The target is 4a-hydroxytetrahydrobiopterin dehydratase from Piscirickettsiaceae.

Target sequence: MNERWKVKSKPASLEARFEFDNFNNLRSFLDDLAEQADQLEHHPNISFGREHVSVIIYSQADELQEVDYSLAKGMDEAYQRFSNNS

Starting antibody, heavy chain (HC) and light chain (LC), each numbered straight through from its first residue: VH: EVQLVESGGGLVQPGGSLRLSCAASGFGDDIPSSNWVRQAPGKGLEWVSYISEKGSSTYYADSVKGRFTISRDNAKNSLYLQMNSLRAEDTAVYYCARDSPLSDDVFYTDLILYWGQGTLVTVSS VL: DIVMTQSPLSLPVTPGEPASISCRSSQSLLFAFGIQLLDWYLQKPGQSPQLLIYLASNRLSGVPDRFSGSGSGTDFTLKISRVEAEDVGVYYCMQQIGPYTFGQGTRLEIK

Here is the predicted structure of the unmutated complex.
Amino acid sequence: MNERWKVKSKPASLEARFEFDNFNNLRSFLDDLAEQADQLEHHPNISFGREHVSVIIYSQADELQEVDYSLAKGMDEAYQRFSNNS
Amino acid sequence: EVQLVESGGGLVQPGGSLRLSCAASGFGDDIPSSNWVRQAPGKGLEWVSYISEKGSSTYYADSVKGRFTISRDNAKNSLYLQMNSLRAEDTAVYYCARDSPLSDDVFYTDLILYWGQGTLVTVSS
Amino acid sequence: DIVMTQSPLSLPVTPGEPASISCRSSQSLLFAFGIQLLDWYLQKPGQSPQLLIYLASNRLSGVPDRFSGSGSGTDFTLKISRVEAEDVGVYYCMQQIGPYTFGQGTRLEIK
């Protein structure tokens, strides 16, 4: 798991911030993220501006589950695809 | 609480240069992304330039690209617009405008919320 | 650039009557999660612009609830249910999908 992720408890969650220098790439990242969240039926809390996306993935249980890590990994992979085009 | 005060406007000849300043107070340690917006006399609003929180990204309207440079000094909580090669069509009131995150119902953080009083730039022979 | 077209450009209104301002963009302003990157500003006589409505339909805290925004994609509307004297000024829509552009403005006046 990439070092950008912070593991939290009470409640169990994963938090990350993604930096962008291109708003179109940020848009593509968010579109990809939305599709991944739908496919996993697991939706993070998201805030964003023109140069960042901040996410919180809350566990549906008392501890982090495999779906939480799967979503985080999918976000890292999407970021790799879209941030390298800047 | 939050205040933005522009300065540096004035009369300048075509081809001349002018530097606008915007002093900010009330933002604390979090210095938001910021904009310059202008309004020609009797006309509507025109966005001019954007600078990110850290100053790492800048954007310009096509009408000013290559002639204007936005910058910031976060230690002084100040925003600047260097205007070179001025033209008559640059005559306008220039507003300093800063973004702010809204905490309640919105995921988007870069809304242009705070505006200064404006400073007049007149480009005339 | 994305062109923002407002209508009407001049809007005389009798106090107490409703008002409606249209804003149309040359491209969709729809963004991720169904968000519309369209904001409304009011510039009162002799004043700087102030934000009224953000992301098409969200009223800024402190803005009277007689103001409402709606629309999606390319067509957006600002409505005032009962115009008051303090509502006079020029209303602008602005898009945030591309490099920011404003509509031409709609001047609201009491007749």

Every structure and every outcome below is computed, not measured: the complexes are predicted, and each is judged by how its modelled interface looks.

What happens when HC S57→L, in CDR-H2, and HC Y108→F, in CDR-H3, are made together? In the parent, S57 hydrogen-bonds to the target's E51, while Y108 rests against the target's F48 and G49.

The variant is about as likely to bind as the parent, by the model, so the parent stays. L57 only grazes the target's D21 and R50, and F108 keeps F48 but gives up G49. Perhaps the ring matters more than the hydroxyl at 108, since the aromatic contact with F48 survives.

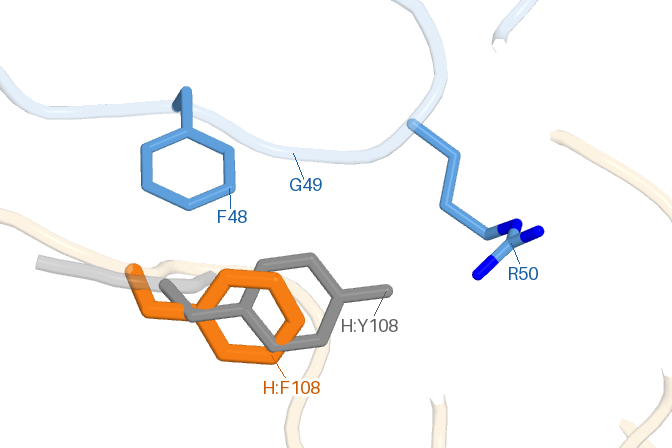
HC Y108→F in close-up, with the old side chain in gray, the new one in orange and the target's F48, G49 and R50 in blue. Dashes in these pictures mark polar contacts in a single prediction; the text follows the consensus of the predictions, so the two can differ.

Can HC S52→N and LC F33→I be swapped in as a pair? S52, in CDR-H2, hydrogen-bonds to the target's E51 and sits against it. F33, in CDR-L1, covers the target's L30, A34 and I46.

Predicted affinity is essentially unchanged, and the parent is kept. N52 preserves both contacts with E51. I33 still covers L30, and its backbone gains a hydrogen bond to D31, but A34 and I46 are left uncovered. One greasy side chain replacing another may be why the loss of contact costs so little.

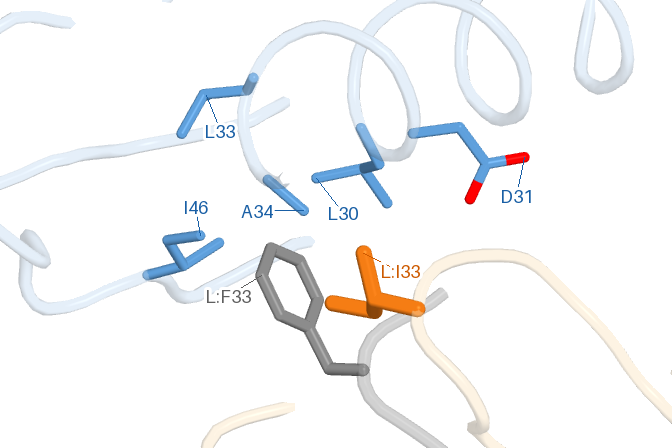
LC F33→I beside the target's L30, D31, L33, A34 and I46.

What if HC S52→N is paired instead with HC T109→W? T109, in CDR-H3, packs against the target's F48, pairs with it backbone to backbone, and adds a side-chain hydrogen bond to the F48 backbone. S52 makes the E51 contacts already described.

This variant comes out behind in the prediction, and the parent holds its place. N52 again keeps E51. W109 spreads over the target's F23, F48 and G49, but the hydrogen bonds to F48 are gone. The bulk of tryptophan probably disturbs the backbone pairing here, though the pair of replacements is not separated.

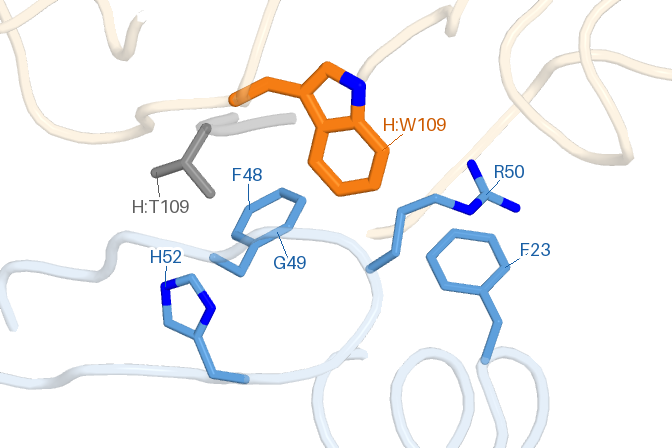
HC T109→W with the target's F23, F48, G49, R50 and H52.

How does the interface respond to HC T109→Y together with LC F31→S? T109 has the F48 contacts just listed. F31, in CDR-L1, lies among the target's F23, R27, L30 and F48.

By the model, the variant is far less likely to bind, and the parent remains. The prediction settles on no dependable placement for either new residue, so their contacts cannot be read. A small polar serine is a poor substitute for an aromatic ring in a largely greasy pocket, which may be part of the trouble; the share owed to Y109 is unknown.

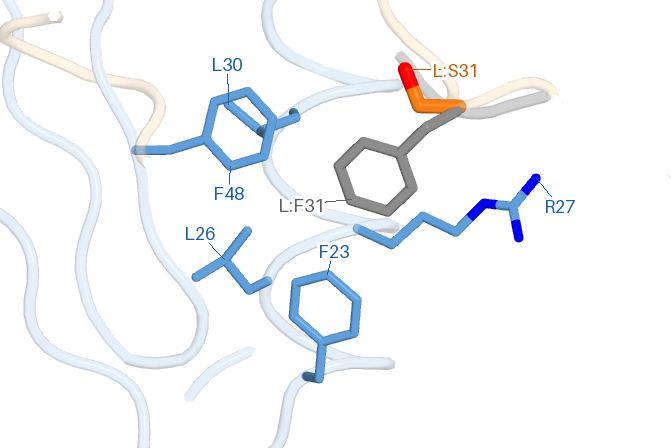
LC F31→S, with the variant laid onto the earlier design's pose, near the target's F23, L26, R27, L30 and F48.

What do HC E53→D and HC T109→A do together? E53, in CDR-H2, only brushes the target's R17, and T109 still has its packing and hydrogen bonds at F48.

Predicted affinity is higher, and this variant becomes the parent. D53 forms a salt bridge with R17, although it also sits near E51, which carries the same charge. A109 keeps only its packing on F48. Elsewhere, S52 and S57 lose their hydrogen bonds to E51 while Y50 gains one, HC V106 now touches N45, and LC L37 reaches F48. The new pairing of opposite charges is a likely contributor, but the two replacements are not tested apart.

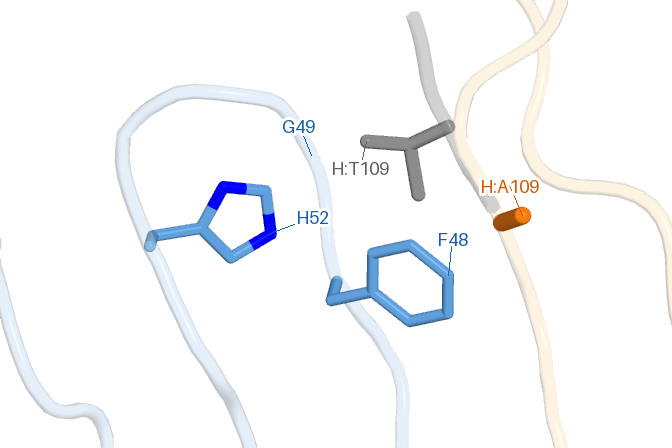
HC T109→A beside the target's F48, G49 and H52.

Does the light chain accept LC L37→Y with LC G98→L? In the parent, L37, in CDR-L1, packs against the target's F48, and G98, in CDR-L3, comes only marginally near R50.

The variant falls far behind in the prediction, leaving the parent in place. Neither new side chain has a trustworthy modelled position, so the contacts give no explanation. Both replacements add bulk, which may be hard to fit in, but nothing here shows which one does the harm.

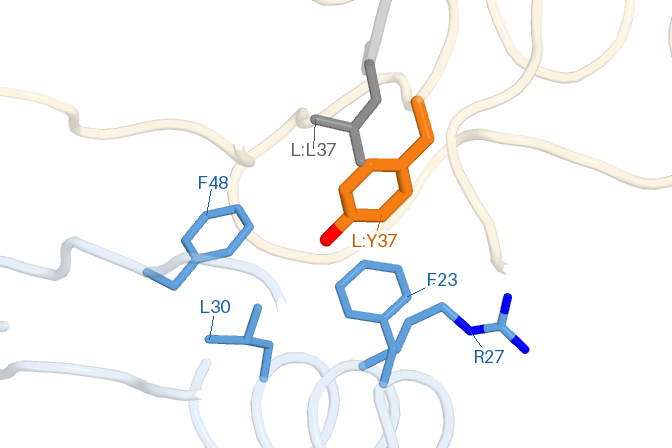
LC L37→Y near the target's F23, R27, L30 and F48.

Could LC L30→F make up for LC F31→A next door? L30 offers a backbone hydrogen bond to the target's R27, and F31 packs on F23, R27, L30 and F48.

It does not appear to: predicted affinity is much lower, and the parent carries on. F30 keeps the backbone bond to R27, but A31 touches only F48. HC V106 also loses both its contact with N45 and its backbone pairing with I46. The likely reason is that alanine is too small to fill the space the ring occupied.

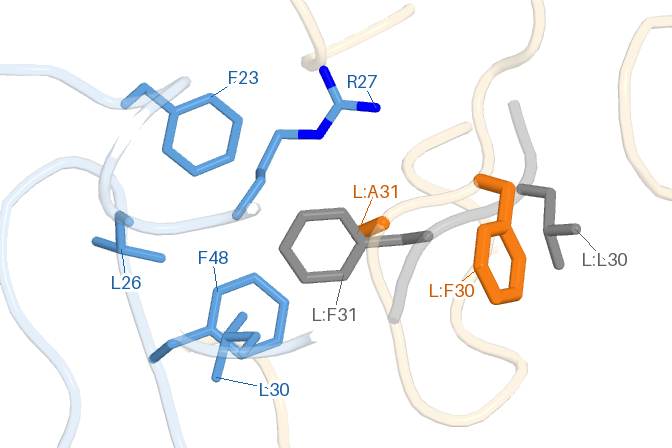
LC F31→A and LC L30→F with the target's F23, L26, R27, L30 and F48.

Is there anything to gain from HC L113→V and LC Q96→W? L113, in CDR-H3, has no steady contact with the target. Q96, in CDR-L3, gives a backbone hydrogen bond to R50.

The model sees no real difference, so the parent is retained. V113 also makes no steady contact. W96 keeps the backbone bond and adds packing on the target's F23 and F48, while L37 shifts from F48 to F23. The extra aromatic contact does not translate into a predicted gain, and the contacts do not fully say why.

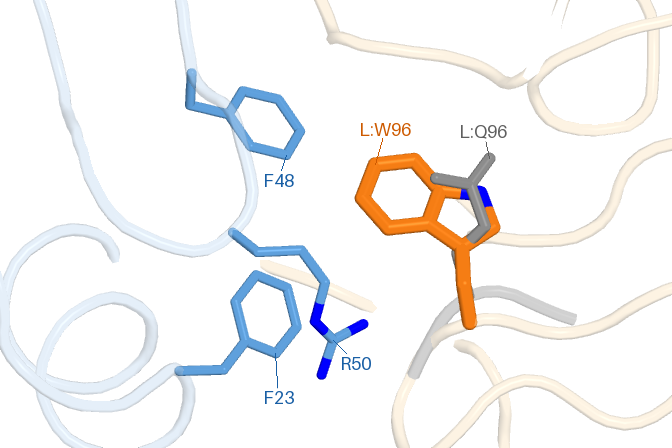
LC Q96→W beside the target's F23, F48 and R50.

What follows from HC Y50→Q and LC A32→G? Y50, in CDR-H2, packs on the target's R50 and hydrogen-bonds to E51. A32, in CDR-L1, packs on L30.

This variant is far less likely to bind, by the model, and the parent stands. Q50 hardly meets R50, and G32 makes only slight contact with D31. S57 recovers a hydrogen bond to E51, but V106 lets go of N45. Both replacements remove side-chain packing, a plausible cause that cannot be pinned on either one.

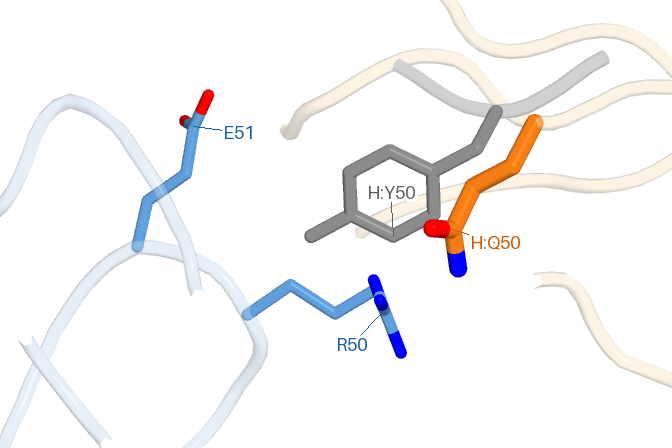
HC Y50→Q with the target's R50 and E51.

How do LC A32→P and LC I35→L fare in CDR-L1? A32 packs on the target's L30, and I35 just skims F48.

The pair comes out ahead in the prediction and is carried forward as the parent. P32 now lies against R27, L30 and D31, and L35 packs properly on F48. Two other contacts disappear, V106 with N45 and L37 with F48. Wider nonpolar coverage by the two new side chains probably outweighs that loss.

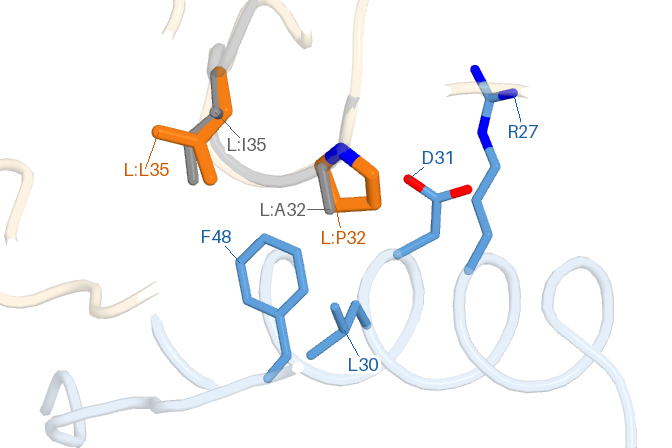
LC A32→P and LC I35→L near the target's R27, L30, D31 and F48.

What becomes of the interface with HC V106→M and LC P32→R? V106, in CDR-H3, pairs backbone to backbone with the target's I46, and P32 covers R27, L30 and D31.

Predicted affinity drops sharply, and the parent is unchanged. The model places neither M106 nor R32 with confidence, so no contact can be cited. An arginine brought close to the target's R27 might be repelled, but that is only an inference, and M106 may share the blame.

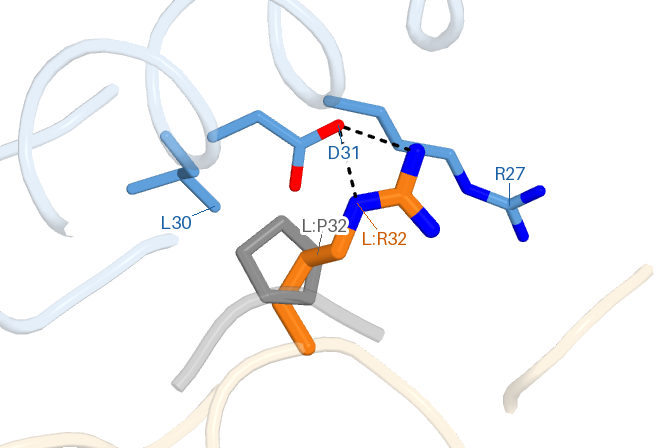
LC P32→R beside the target's R27, L30 and D31.

And if HC S57→D is joined by LC L37→P? S57 is now only at the edge of the target's E51, and L37 packs on F23.

The variant ends up far behind the parent in the prediction and is not kept. D57 stays at the edge of E51, and P37 has no steady contact with the target. Losing the greasy contact at F23 is a reasonable suspect, though the two replacements are not separated.

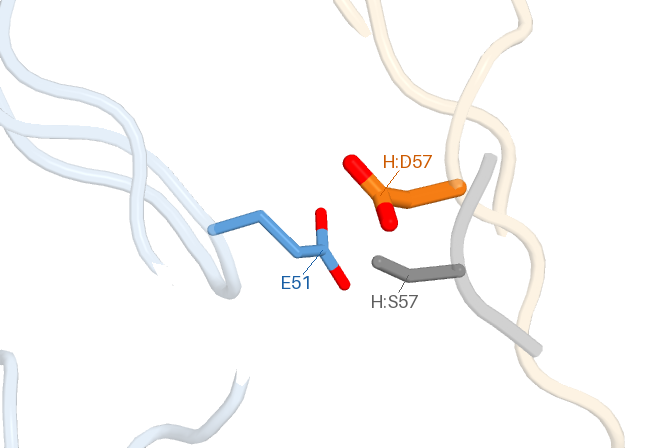
HC S57→D with the target's E51.

What do neighbors HC V106→N and HC F107→V change in CDR-H3? V106 contributes its backbone pairing with the target's I46, and F107 packs on I46.

By the model, this variant is more likely to bind, and it becomes the parent. N106 keeps the backbone pairing and adds a side-chain hydrogen bond to the backbone of P44. V107 packs on both I46 and F48. In addition, HC K54 forms a salt bridge with E19, and the backbone of LC I97 bonds to R50. A polar side chain at 106 plausibly helps by reaching that backbone, while 107 stays nonpolar.

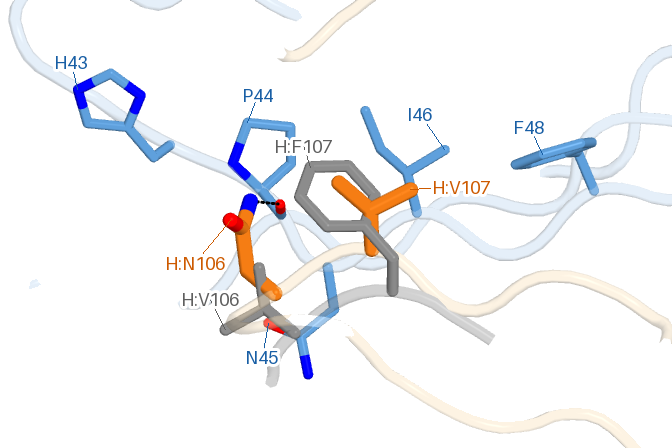
HC V106→N and HC F107→V near the target's H43, P44, N45, I46 and F48.

Can the two tyrosines beside the target's R50 be exchanged, HC Y50→K and LC Y100→H? Y50 packs on R50 and hydrogen-bonds to E51; Y100, in CDR-L3, also packs on R50.

Predicted affinity barely moves, and the parent stays. K50 still lies along R50 but loses the bond to E51, and H100 has only a faint contact with R50. Because lysine and arginine carry like charges, a penalty would be unsurprising; the contacts do not explain why none appears.

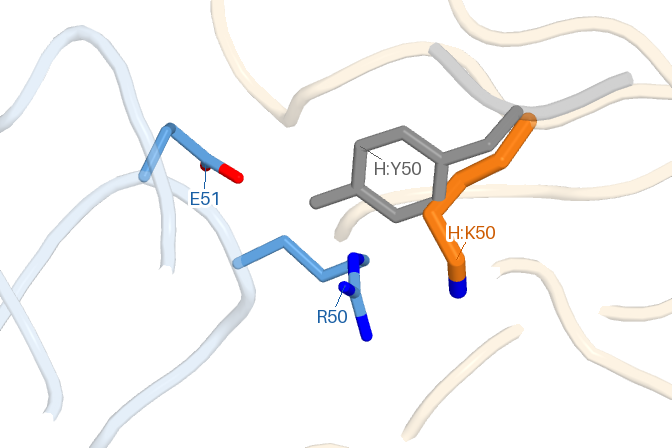
HC Y50→K beside the target's R50 and E51.

Would HC N106→Y and LC Y100→E do better? N106 bonds to the P44 backbone and pairs with I46, and Y100 packs on R50.

The variant is less likely to bind, by the model, so the parent is kept. E100 does form a salt bridge with R50, Y106 packs on H43 and keeps the I46 pairing, and HC Y59 reaches R50. Against that, the N106 bond to P44, the K54 salt bridge with E19, and the backbone bonds from Q96 and I97 to R50 all vanish. One new charge pair probably does not repay so many lost polar contacts.

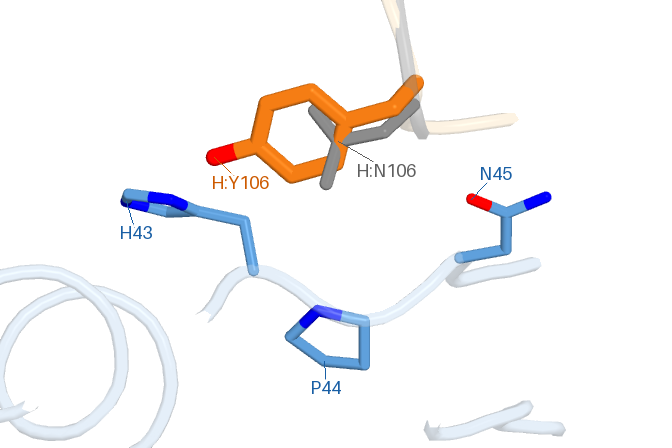
HC N106→Y with the target's H43, P44 and N45.

Which design stands at the end? It is the one carrying HC E53→D, V106→N, F107→V and T109→A with LC A32→P and I35→L, and it is predicted to be far more likely to bind than the starting antibody.

Best design: VH: EVQLVESGGGLVQPGGSLRLSCAASGFGDDIPSSNWVRQAPGKGLEWVSYISDKGSSTYYADSVKGRFTISRDNAKNSLYLQMNSLRAEDTAVYYCARDSPLSDDNVYADLILYWGQGTLVTVSS VL: DIVMTQSPLSLPVTPGEPASISCRSSQSLLFPFGLQLLDWYLQKPGQSPQLLIYLASNRLSGVPDRFSGSGSGTDFTLKISRVEAEDVGVYYCMQQIGPYTFGQGTRLEIK

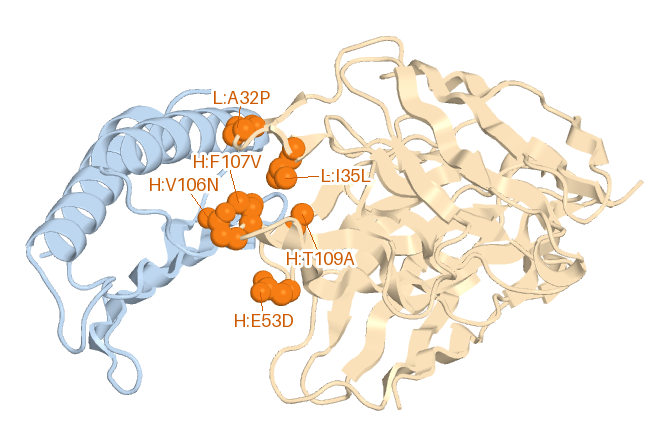
The whole complex, with the target in pale blue, the binder in pale orange, and the side chains that differ from the start as orange spheres.

So what does this target want from a binder? The predictions favor a greasy light-chain surface over F23, L30 and F48: an aromatic ring at LC 31, leucine at 37, and compact, nonpolar proline at 32. Serine or alanine at 31, tyrosine or proline at 37, and glycine or arginine at 32 all occur in pairs that fall far behind. LC 33 seems to need only a nonpolar side chain.

On the heavy chain, they favor an acid at 53 for R17, with K54 free to meet E19. CDR-H3 should keep its backbone pairing along the strand, with asparagine at 106, a nonpolar residue at 107 and a small one at 109; tryptophan and tyrosine at 109 appear only in losing pairs. Tyrosines at HC 50 and LC 100 suit R50, but lysine and histidine together are tolerated, so neither tyrosine is shown to be essential. Finally, a new contact is not a gain in itself: W96 adds packing without a predicted benefit, and E100 adds a salt bridge in a variant that still falls behind.